# Minibinder design against a Catenuloplanes Uma2 family endonuclease

A tryptophan on a β-strand marks this site on a Uma2 family endonuclease from Catenuloplanes. Beside it runs a helix bearing arginines and aliphatic side chains, while the neighboring strands add further positive charge.

Target sequence: MASPTFMHQEICLAVYEALKRNCPRGLRPALDLSLRVDDRNEPRPDVLVANPARGRRTPLPIEDAVVVAEVVSPTSTIRDQRDKVELYARAGVKAYWLIDPYHDRLVLTEWTLVGDAYQITAKTDGVFTTEVPWPVTLDLPALLRHCNELFGPPEDDAP

Starting binder, 93 residues: SERPLELRDAVQGVLRPLFRALAREPRPASREALRALARFLDAFEKAVEEAVARAVEEDEEADEEDFEDFLFFFPADIAYFRQRIDEFLRRHR

Folding the sequences together gives this model.
């Protein structure tokens, strides 16, 4: 597995902090934990919120996870992204966030469980707000500015 | 034959300006402009579906899984953009 970039870690930490702010009692955000869906599926999302009661185990049972978030990396494929959307929906995870560092933007897509399938309920590069499963705010422009102050602006491929 | 990744990149190039226009809370475009954008999205969705169908039929070595994966995400993006246009039309008479 390729090591994440420093910027990837900063984005993951910002997502973690946004989830932590209003996290209800009995739930806890975590980073980079393996989740057990079944004998053949053990995803390892960048950020999650879960019931910590079985937190001495690895992998953690997927039933304990409520929110999953991932930051797109250069090695991610569209098939991997589709597989994860389908997997988390099938497992009953209430919300799935995908954050894509794309050129001069951070774009968040929120998938929310409607019945037994995910639907996109937000796609934004602005201040993201949601009520599912609790009130969360993530200021993507502020996070991007923070990253640019730390790492410099992204390289521009276009002449 | 064209690869699914090349189609994805071309489609993203078209959708990127649209995303910027619809993702923020700007002052809305005219109702005529929003309706034209909705018609564009409908036509664009059809054109992409037809391009995929042709690529699959004409390239025996095309990776159908990559087209299937693309066809999973593309309609969801279009549906969301259509929803955003409808919200703008409701808010702005």
């Amino acid at each position: 597995m390729a090591s994440p970039t420093f910027m990837h870690q900063e984005i993951c930490l910002a997502v973690y902090e946004a989830l932590k702010r209003n996290c209800p009692r009995g739930l806890r955000p975590a980073l980079d934990l393996s989740l057990r869906v079944d004998d053949r599926n053990e995803p390892r999302p960048d950020v999650l919120v879960a019931n910590p009661a079985r937190g001495r185990r690895t992998p953690l049972p997927i039933e304990d996870a409520v929110v999953v978030a991932e930051v797109v990396s250069p090695t991610s494929t569209i098939r991997d992204q589709r597989d994860k959307v389908e997997l988390y929906a099938r497992a009953g995870v209430k919300a799935y966030w995908l954050i894509d560092p794309y050129h001069d933007r951070l774009v968040l897509t929120e998938w929310t469980l409607v019945g037994d399938a995910y639907q996109i309920t937000a796609k934004t590069d602005g201040v993201f707000t949601t009520e599912v499963p609790w009130p969360v705010t993530l200021d993507l422009p502020a996070l991007l500015r923070h990253c640019n102050e730390l790492f410099g602006p992204p390289e521009d491929d276009a002449p | 034959s064209e690869r699914p990744l090349e189609l994805r990149d071309a489609v993203q190039g078209v959708l990127r300006p649209l995303f910027r226009a619809l993702a923020r809370e700007p002052r809305p475009a005219s109702r005529e402009a929003l309706r034209a954008l909705a018609r564009f999205l409908d036509a664009f969705e059809k054109a992409v579906e037809e391009a995929v169908a042709r690529a699959v039929e004409e390239d025996e070595e095309a990776d159908e899984e990559d087209f299937e994966d693309f066809l999973f995400f593309f309609p969801a993006d279009i549906a969301y953009f259509r929803q955003r246009i409808d919200e703008f039309l409701r808010r702005h008479r």

Every complex described here is a computed model, and every binding outcome is a prediction drawn from such models, not a measurement.

At the start, binder helix 3 lies against the target helix and the strand residues W111 and I120 to K123, while binder helix 1 reaches target R105 and D125. Each mutant is made from, and compared with, the parent sequence, meaning the best binder up to that point.

## The target's strands and adjoining helix

The first mutant carries G13E in binder helix 1, where the glycine has no consistent contact with the target. Predicted binding is greatly improved, and the mutation is kept. E13 forms a salt bridge with target R105. In this background an acid may offset the repulsion between that arginine and binder R16 and R20, though the bridge itself need not be essential.

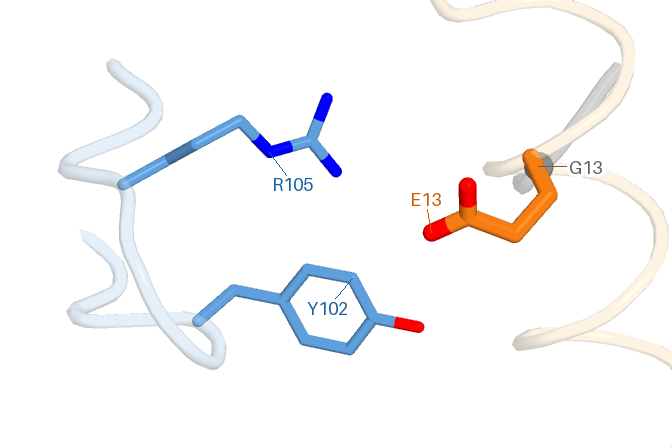
G13E near target Y102 and R105, with the old binder laid onto the new pose, the old side chain gray, the new one orange and target residues blue. Each close-up shows one of several predicted models, with close polar atoms joined by dashes; only those that persist from model to model count as bonds in the text.

F72V changes a helix 3 phenylalanine that rests against target R82, V85 and E86. The result is a large reduction in predicted binding, so F72 stays. The mutant has no reliably modeled placement on the target. Valine is probably too short to cover the same surface, and its branched side chain is less suited to a helix.

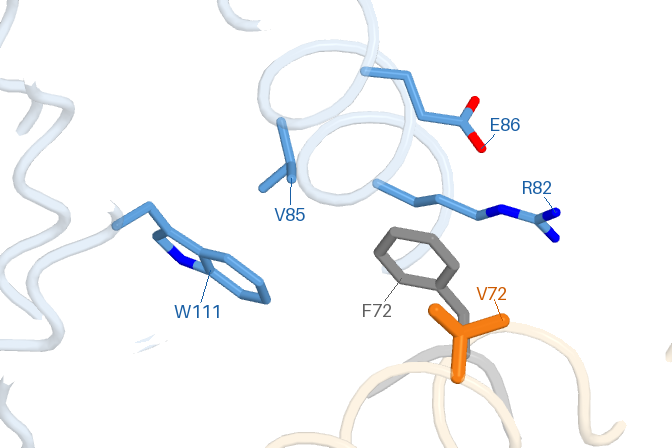
F72V laid onto the parent's pose, with target R82, V85, E86 and W111.

D77E and Q83R come together in helix 3, where D77 forms a salt bridge with target K123 and Q83 grazes target Q119. Predicted binding is improved, and both enter the parent sequence. E77 keeps the bridge and also reaches target I120, whose backbone accepts a hydrogen bond from binder R83. Elsewhere, binder R20 gains contact with target D125 and G126, while binder E68 loses its bridge to target R79. Longer reach may help at either mutated position.

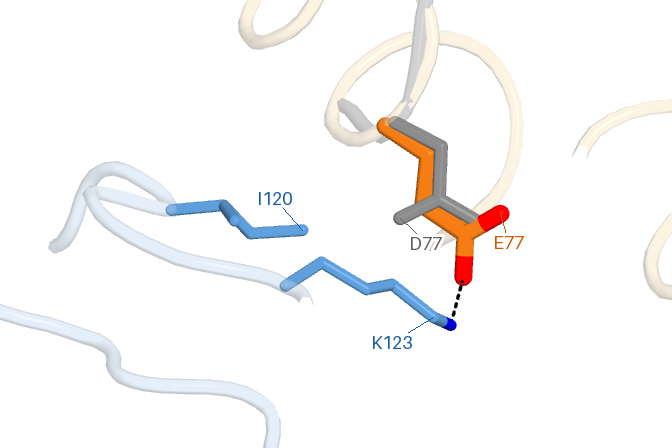
D77E with target I120 and K123.

The next mutant combines R8L and A23T in helix 1 with F72L. R8 brushes target I78 and Q81, A23 brushes target T124, and F72 covers target R82, V85 and E86. Predicted binding is sharply reduced, and none is retained. The modeled complex is too uncertain to assign new contacts. Loss of the aromatic ring, shared with F72V, is a plausible cause, but the other mutations may contribute.

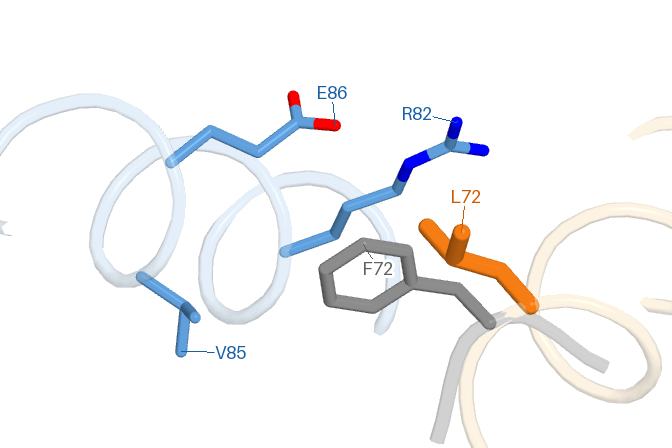
F72L laid onto the parent's pose, with target R82, V85 and E86.

## Binder helix 1 and the loop that follows

P26A replaces a loop proline that makes no lasting contact with the target. This mutant shows greatly reduced predicted binding and is set aside. A26 makes no such contact either, but the binder shifts. Its R3, L5 and R8 gain contacts with target D100, Y102 and Q81, respectively, while its L5, R16 and F19 lose packing against target I78, R105 and V107. The rigid proline may help position helix 1 from a distance.

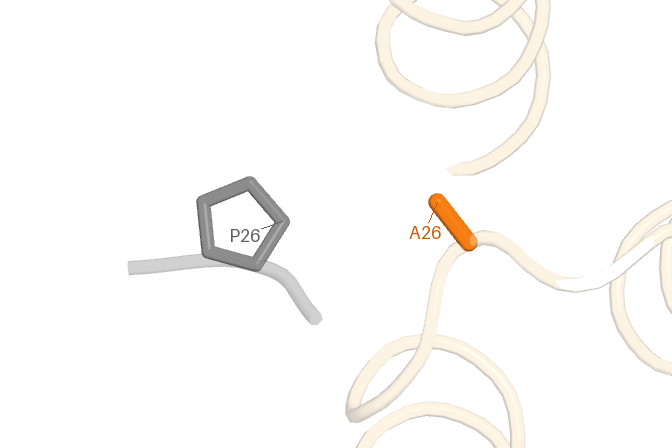
P26A, with the old binder laid onto the new pose and no target residue near enough to draw.

Q12E and F19R in helix 1 are paired with P75Y in helix 3. Q12 lightly touches target D100, Y102, V107 and K123; F19 lies against target V107, K123, T124 and D125; P75 has no regular partner. Together they improve predicted binding, and all are carried forward.

E12 now packs against target Y102, to which binder D9 gains a hydrogen bond, and binder E65 bridges to target R79. R19 retains only target K123, despite their like charges, binder R20 loses contacts around target D125, and Y75 stays off the target. The gain may come from better engagement of target Y102, but no single mutation can take the credit.

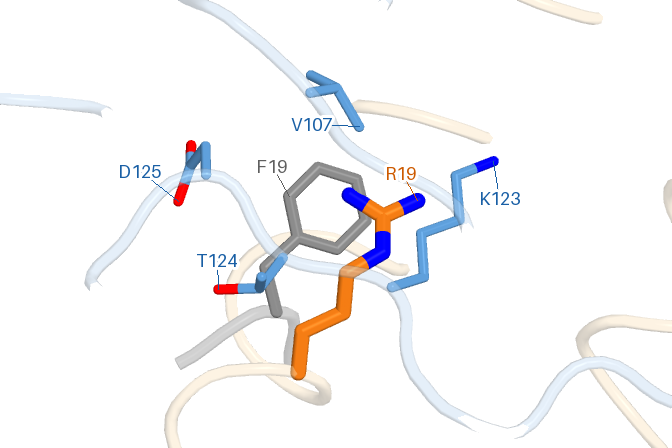
F19R with target V107, K123, T124 and D125.

## Around target R79 and R82

P4L alters a helix 1 proline that skims target I78. Its companion, D69A in helix 3, replaces an aspartate that contacts target I78 and forms salt bridges with target R79 and R82. Predicted binding is improved, making this mutant the parent sequence. A69 still nestles against the same residues, while binder D63 and D66 take up salt bridges with target R79. Alanine favors helices and may fit well here when nearby acids supply the charge. L4 has no stable contact, but its contribution cannot be excluded.

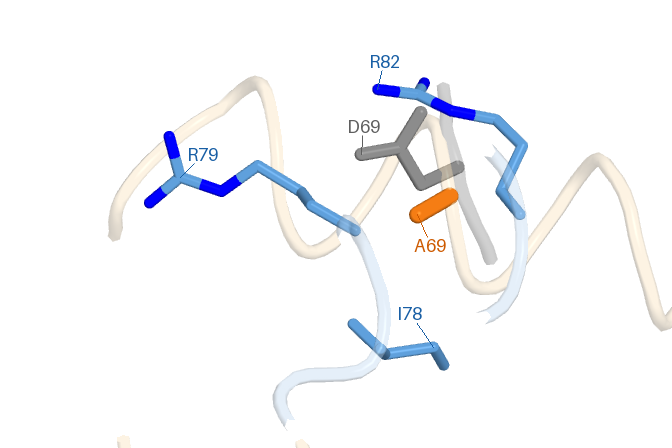
D69A with target I78, R79 and R82.

R19Y and A69K revisit the arginine beside target K123 and the alanine against target I78, R79 and R82. A large reduction in predicted binding follows, and neither is kept. Y19 recovers the contacts that F19 had, and K69 touches the same residues as alanine. Binder R8, R16 and F72 lose their respective contacts with target Y102, D125 and E86. A long, positive lysine beside the target's arginines is the likelier culprit, although it is not tested alone.

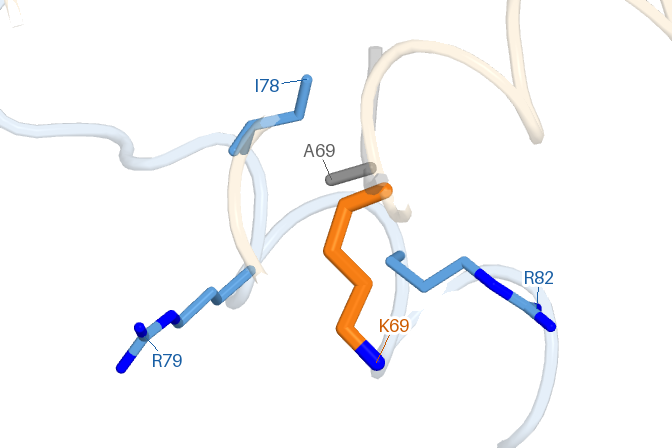
A69K with target I78, R79 and R82.

## Helix 1 opposite target R105

E13G restores the starting glycine, replacing a glutamate that by now only grazes target R105. Predicted binding is essentially unchanged, and the parent sequence keeps E13. G13 has no steady partner. The earlier benefit of glutamate apparently depends on the surrounding sequence and pose.

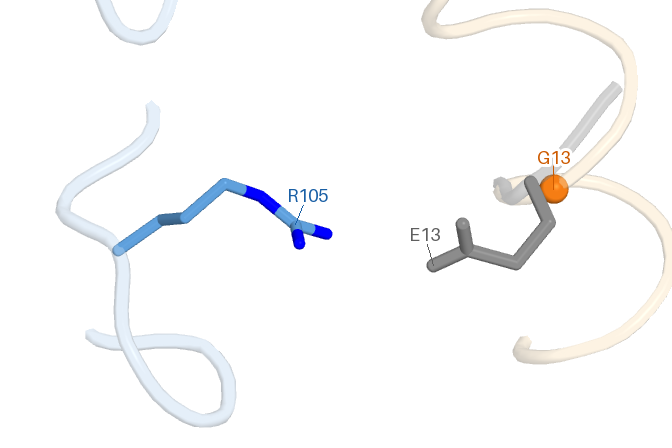
E13G with target R105.

L15S replaces a helix 1 leucine that does not consistently touch the target. It leaves predicted binding about the same and is not adopted. Serine also stays clear, suggesting that the interface asks little of this side chain.

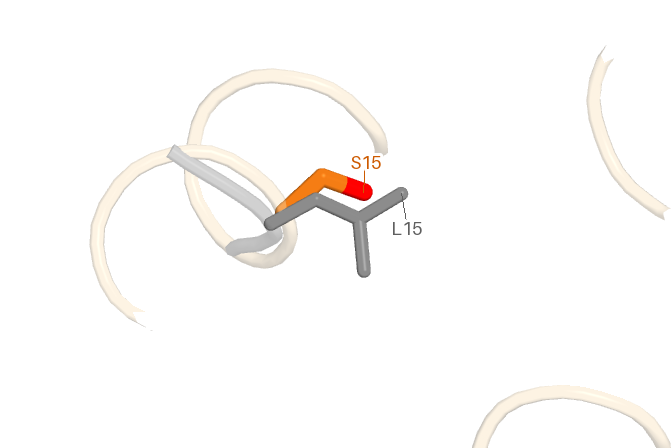
L15S, with no target residue close enough to show.

R16W and R20Y exchange helix 1 arginines for aromatics. R16 lies against target R105 and bridges to target D125, which R20 only just reaches. Predicted binding is reduced, so both arginines remain. W16 contacts target R105, V107 and D125, and Y20 hydrogen-bonds to target R105 and D125. These additions may not repay the loss of the salt bridge and of the contact between binder F72 and target W111.

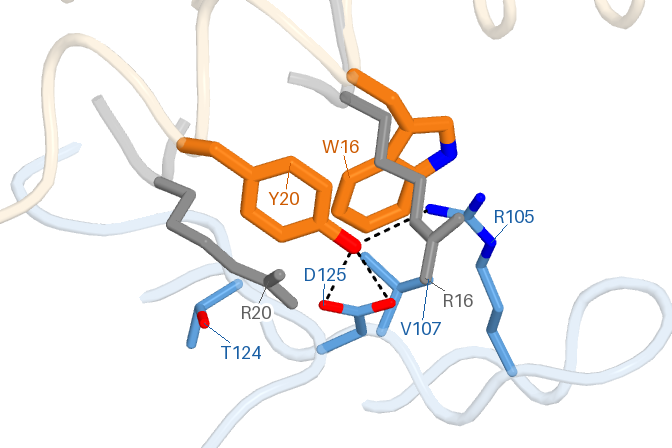
R16W and R20Y with target R105, V107, T124 and D125.

## The flanks of helix 3 and the supporting scaffold

E13R is combined with E68L and F70L in helix 3. The old residues make glancing contact with target R105, R82 and I78, respectively. There is no appreciable change in predicted binding, and the parent sequence stands. R13 has no persistent contact, L68 still grazes target R82, and L70 settles against target I78. Even charge reversal at binder position 13 appears tolerable in this combination.

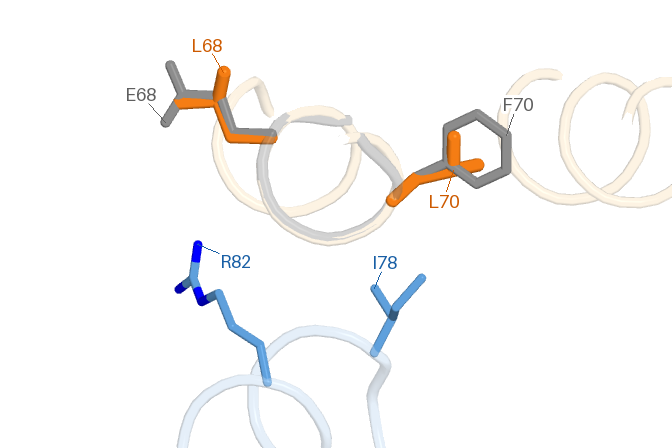
F70L and E68L with target I78 and R82.

E64P sits at the beginning of helix 3, where the glutamate has no regular target partner. Predicted binding is about unchanged, and E64 stays. The proline also lies off the interface, and is probably tolerated because a helix's first turn does not need its backbone hydrogen-bond donor.

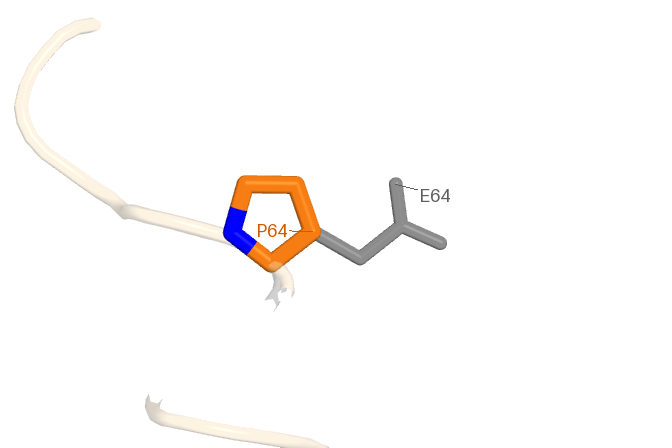
E64P, with no target residue within drawing range.

V56L in helix 2 and F81Y in helix 3 alter binder residues without sustained target contact. The pair leaves predicted binding much as it was and is not carried forward. Neither new side chain engages the target, which likely explains the result, although binder R8 loses contact with target Y102.

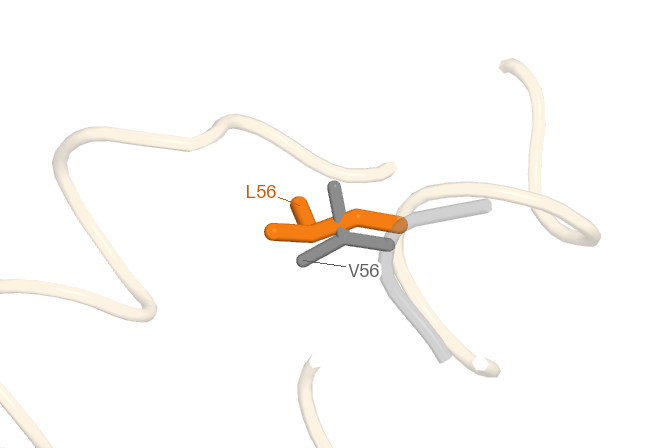
V56L, with no target residue near enough to appear.

E68A and F74V both fall in helix 3, where E68 skims target R82 and F74 has no steady partner. Predicted binding is effectively unchanged, and the parent sequence is retained. The new residues repeat that pattern of contact. Binder F72 loses touch with target E86, suggesting that this edge of its patch is dispensable.

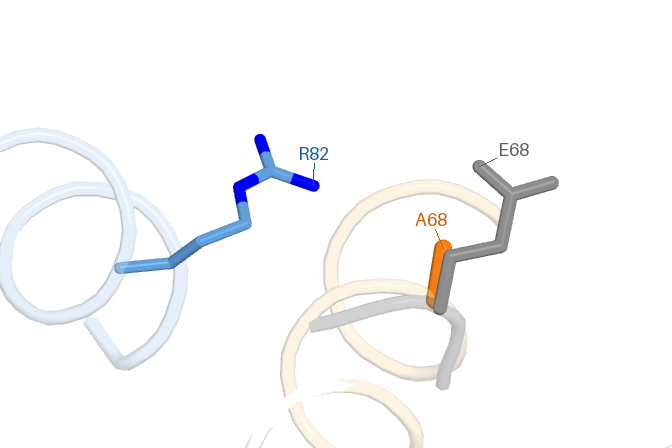
E68A with target R82.

E60P changes the loop before helix 3, at a glutamate with no lasting target contact. With predicted binding about unchanged, E60 is kept. P60 likewise stays off the target, and the loop seems to accommodate it. Binder R8 again loses contact with target Y102 at no evident cost.

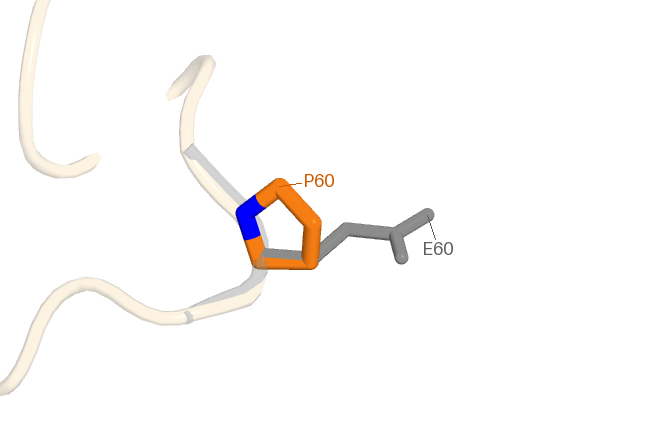
E60P, with no target residue close enough to draw.

## The whole interface

The best design is the mutant that introduces P4L and D69A, which also inherits Q12E, G13E, F19R, P75Y, D77E and Q83R. Its predicted binding is greatly improved over the start, and its interface is modeled with confidence.

Final sequence: SERLLELRDAVEEVLRPLRRALAREPRPASREALRALARFLDAFEKAVEEAVARAVEEDEEADEEDFEAFLFFFYAEIAYFRRRIDEFLRRHR

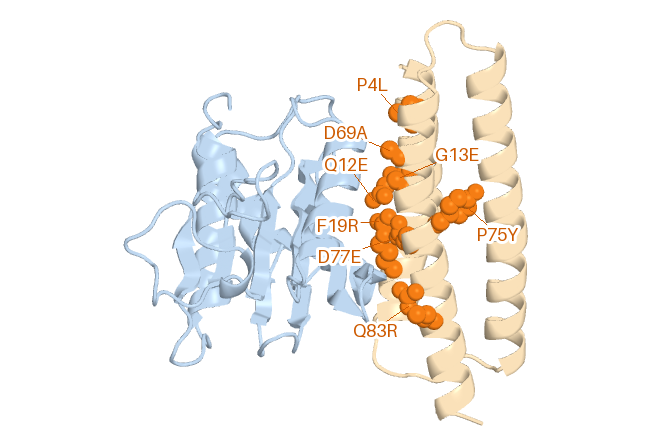
The whole final complex, with the target pale blue, the binder pale orange and side chains that differ from the start as orange spheres.

The predictions favor a helix with an aromatic face. Binder F72 and F73 cover target R82, V85 and W111, the small A76 meets target W111 and I120, and Y80 lies along target I120 to A122. Of these binder residues only F72 is tested, so the case for the others rests on modeled contacts.

Around that center, the favored binder has a small residue at position 69, with acids at 63, 65 and 66 facing target R79 and R82. Binder E77 pairs with target K123, and binder R83 reaches the backbone of target I120. On helix 1, D9 and E12 engage target Y102, while R16 pairs with target D125. Binder positions 15, 56, 60, 64, 68, 70, 74 and 81 tolerate the mutations tried, as does 13 in the final background.

The predictions argue against shrinking F72 to an aliphatic side chain or replacing the loop proline P26. Less certainly, since the evidence comes from combined mutations, they also disfavor lysine at binder position 69 and aromatics in place of R16 and R20.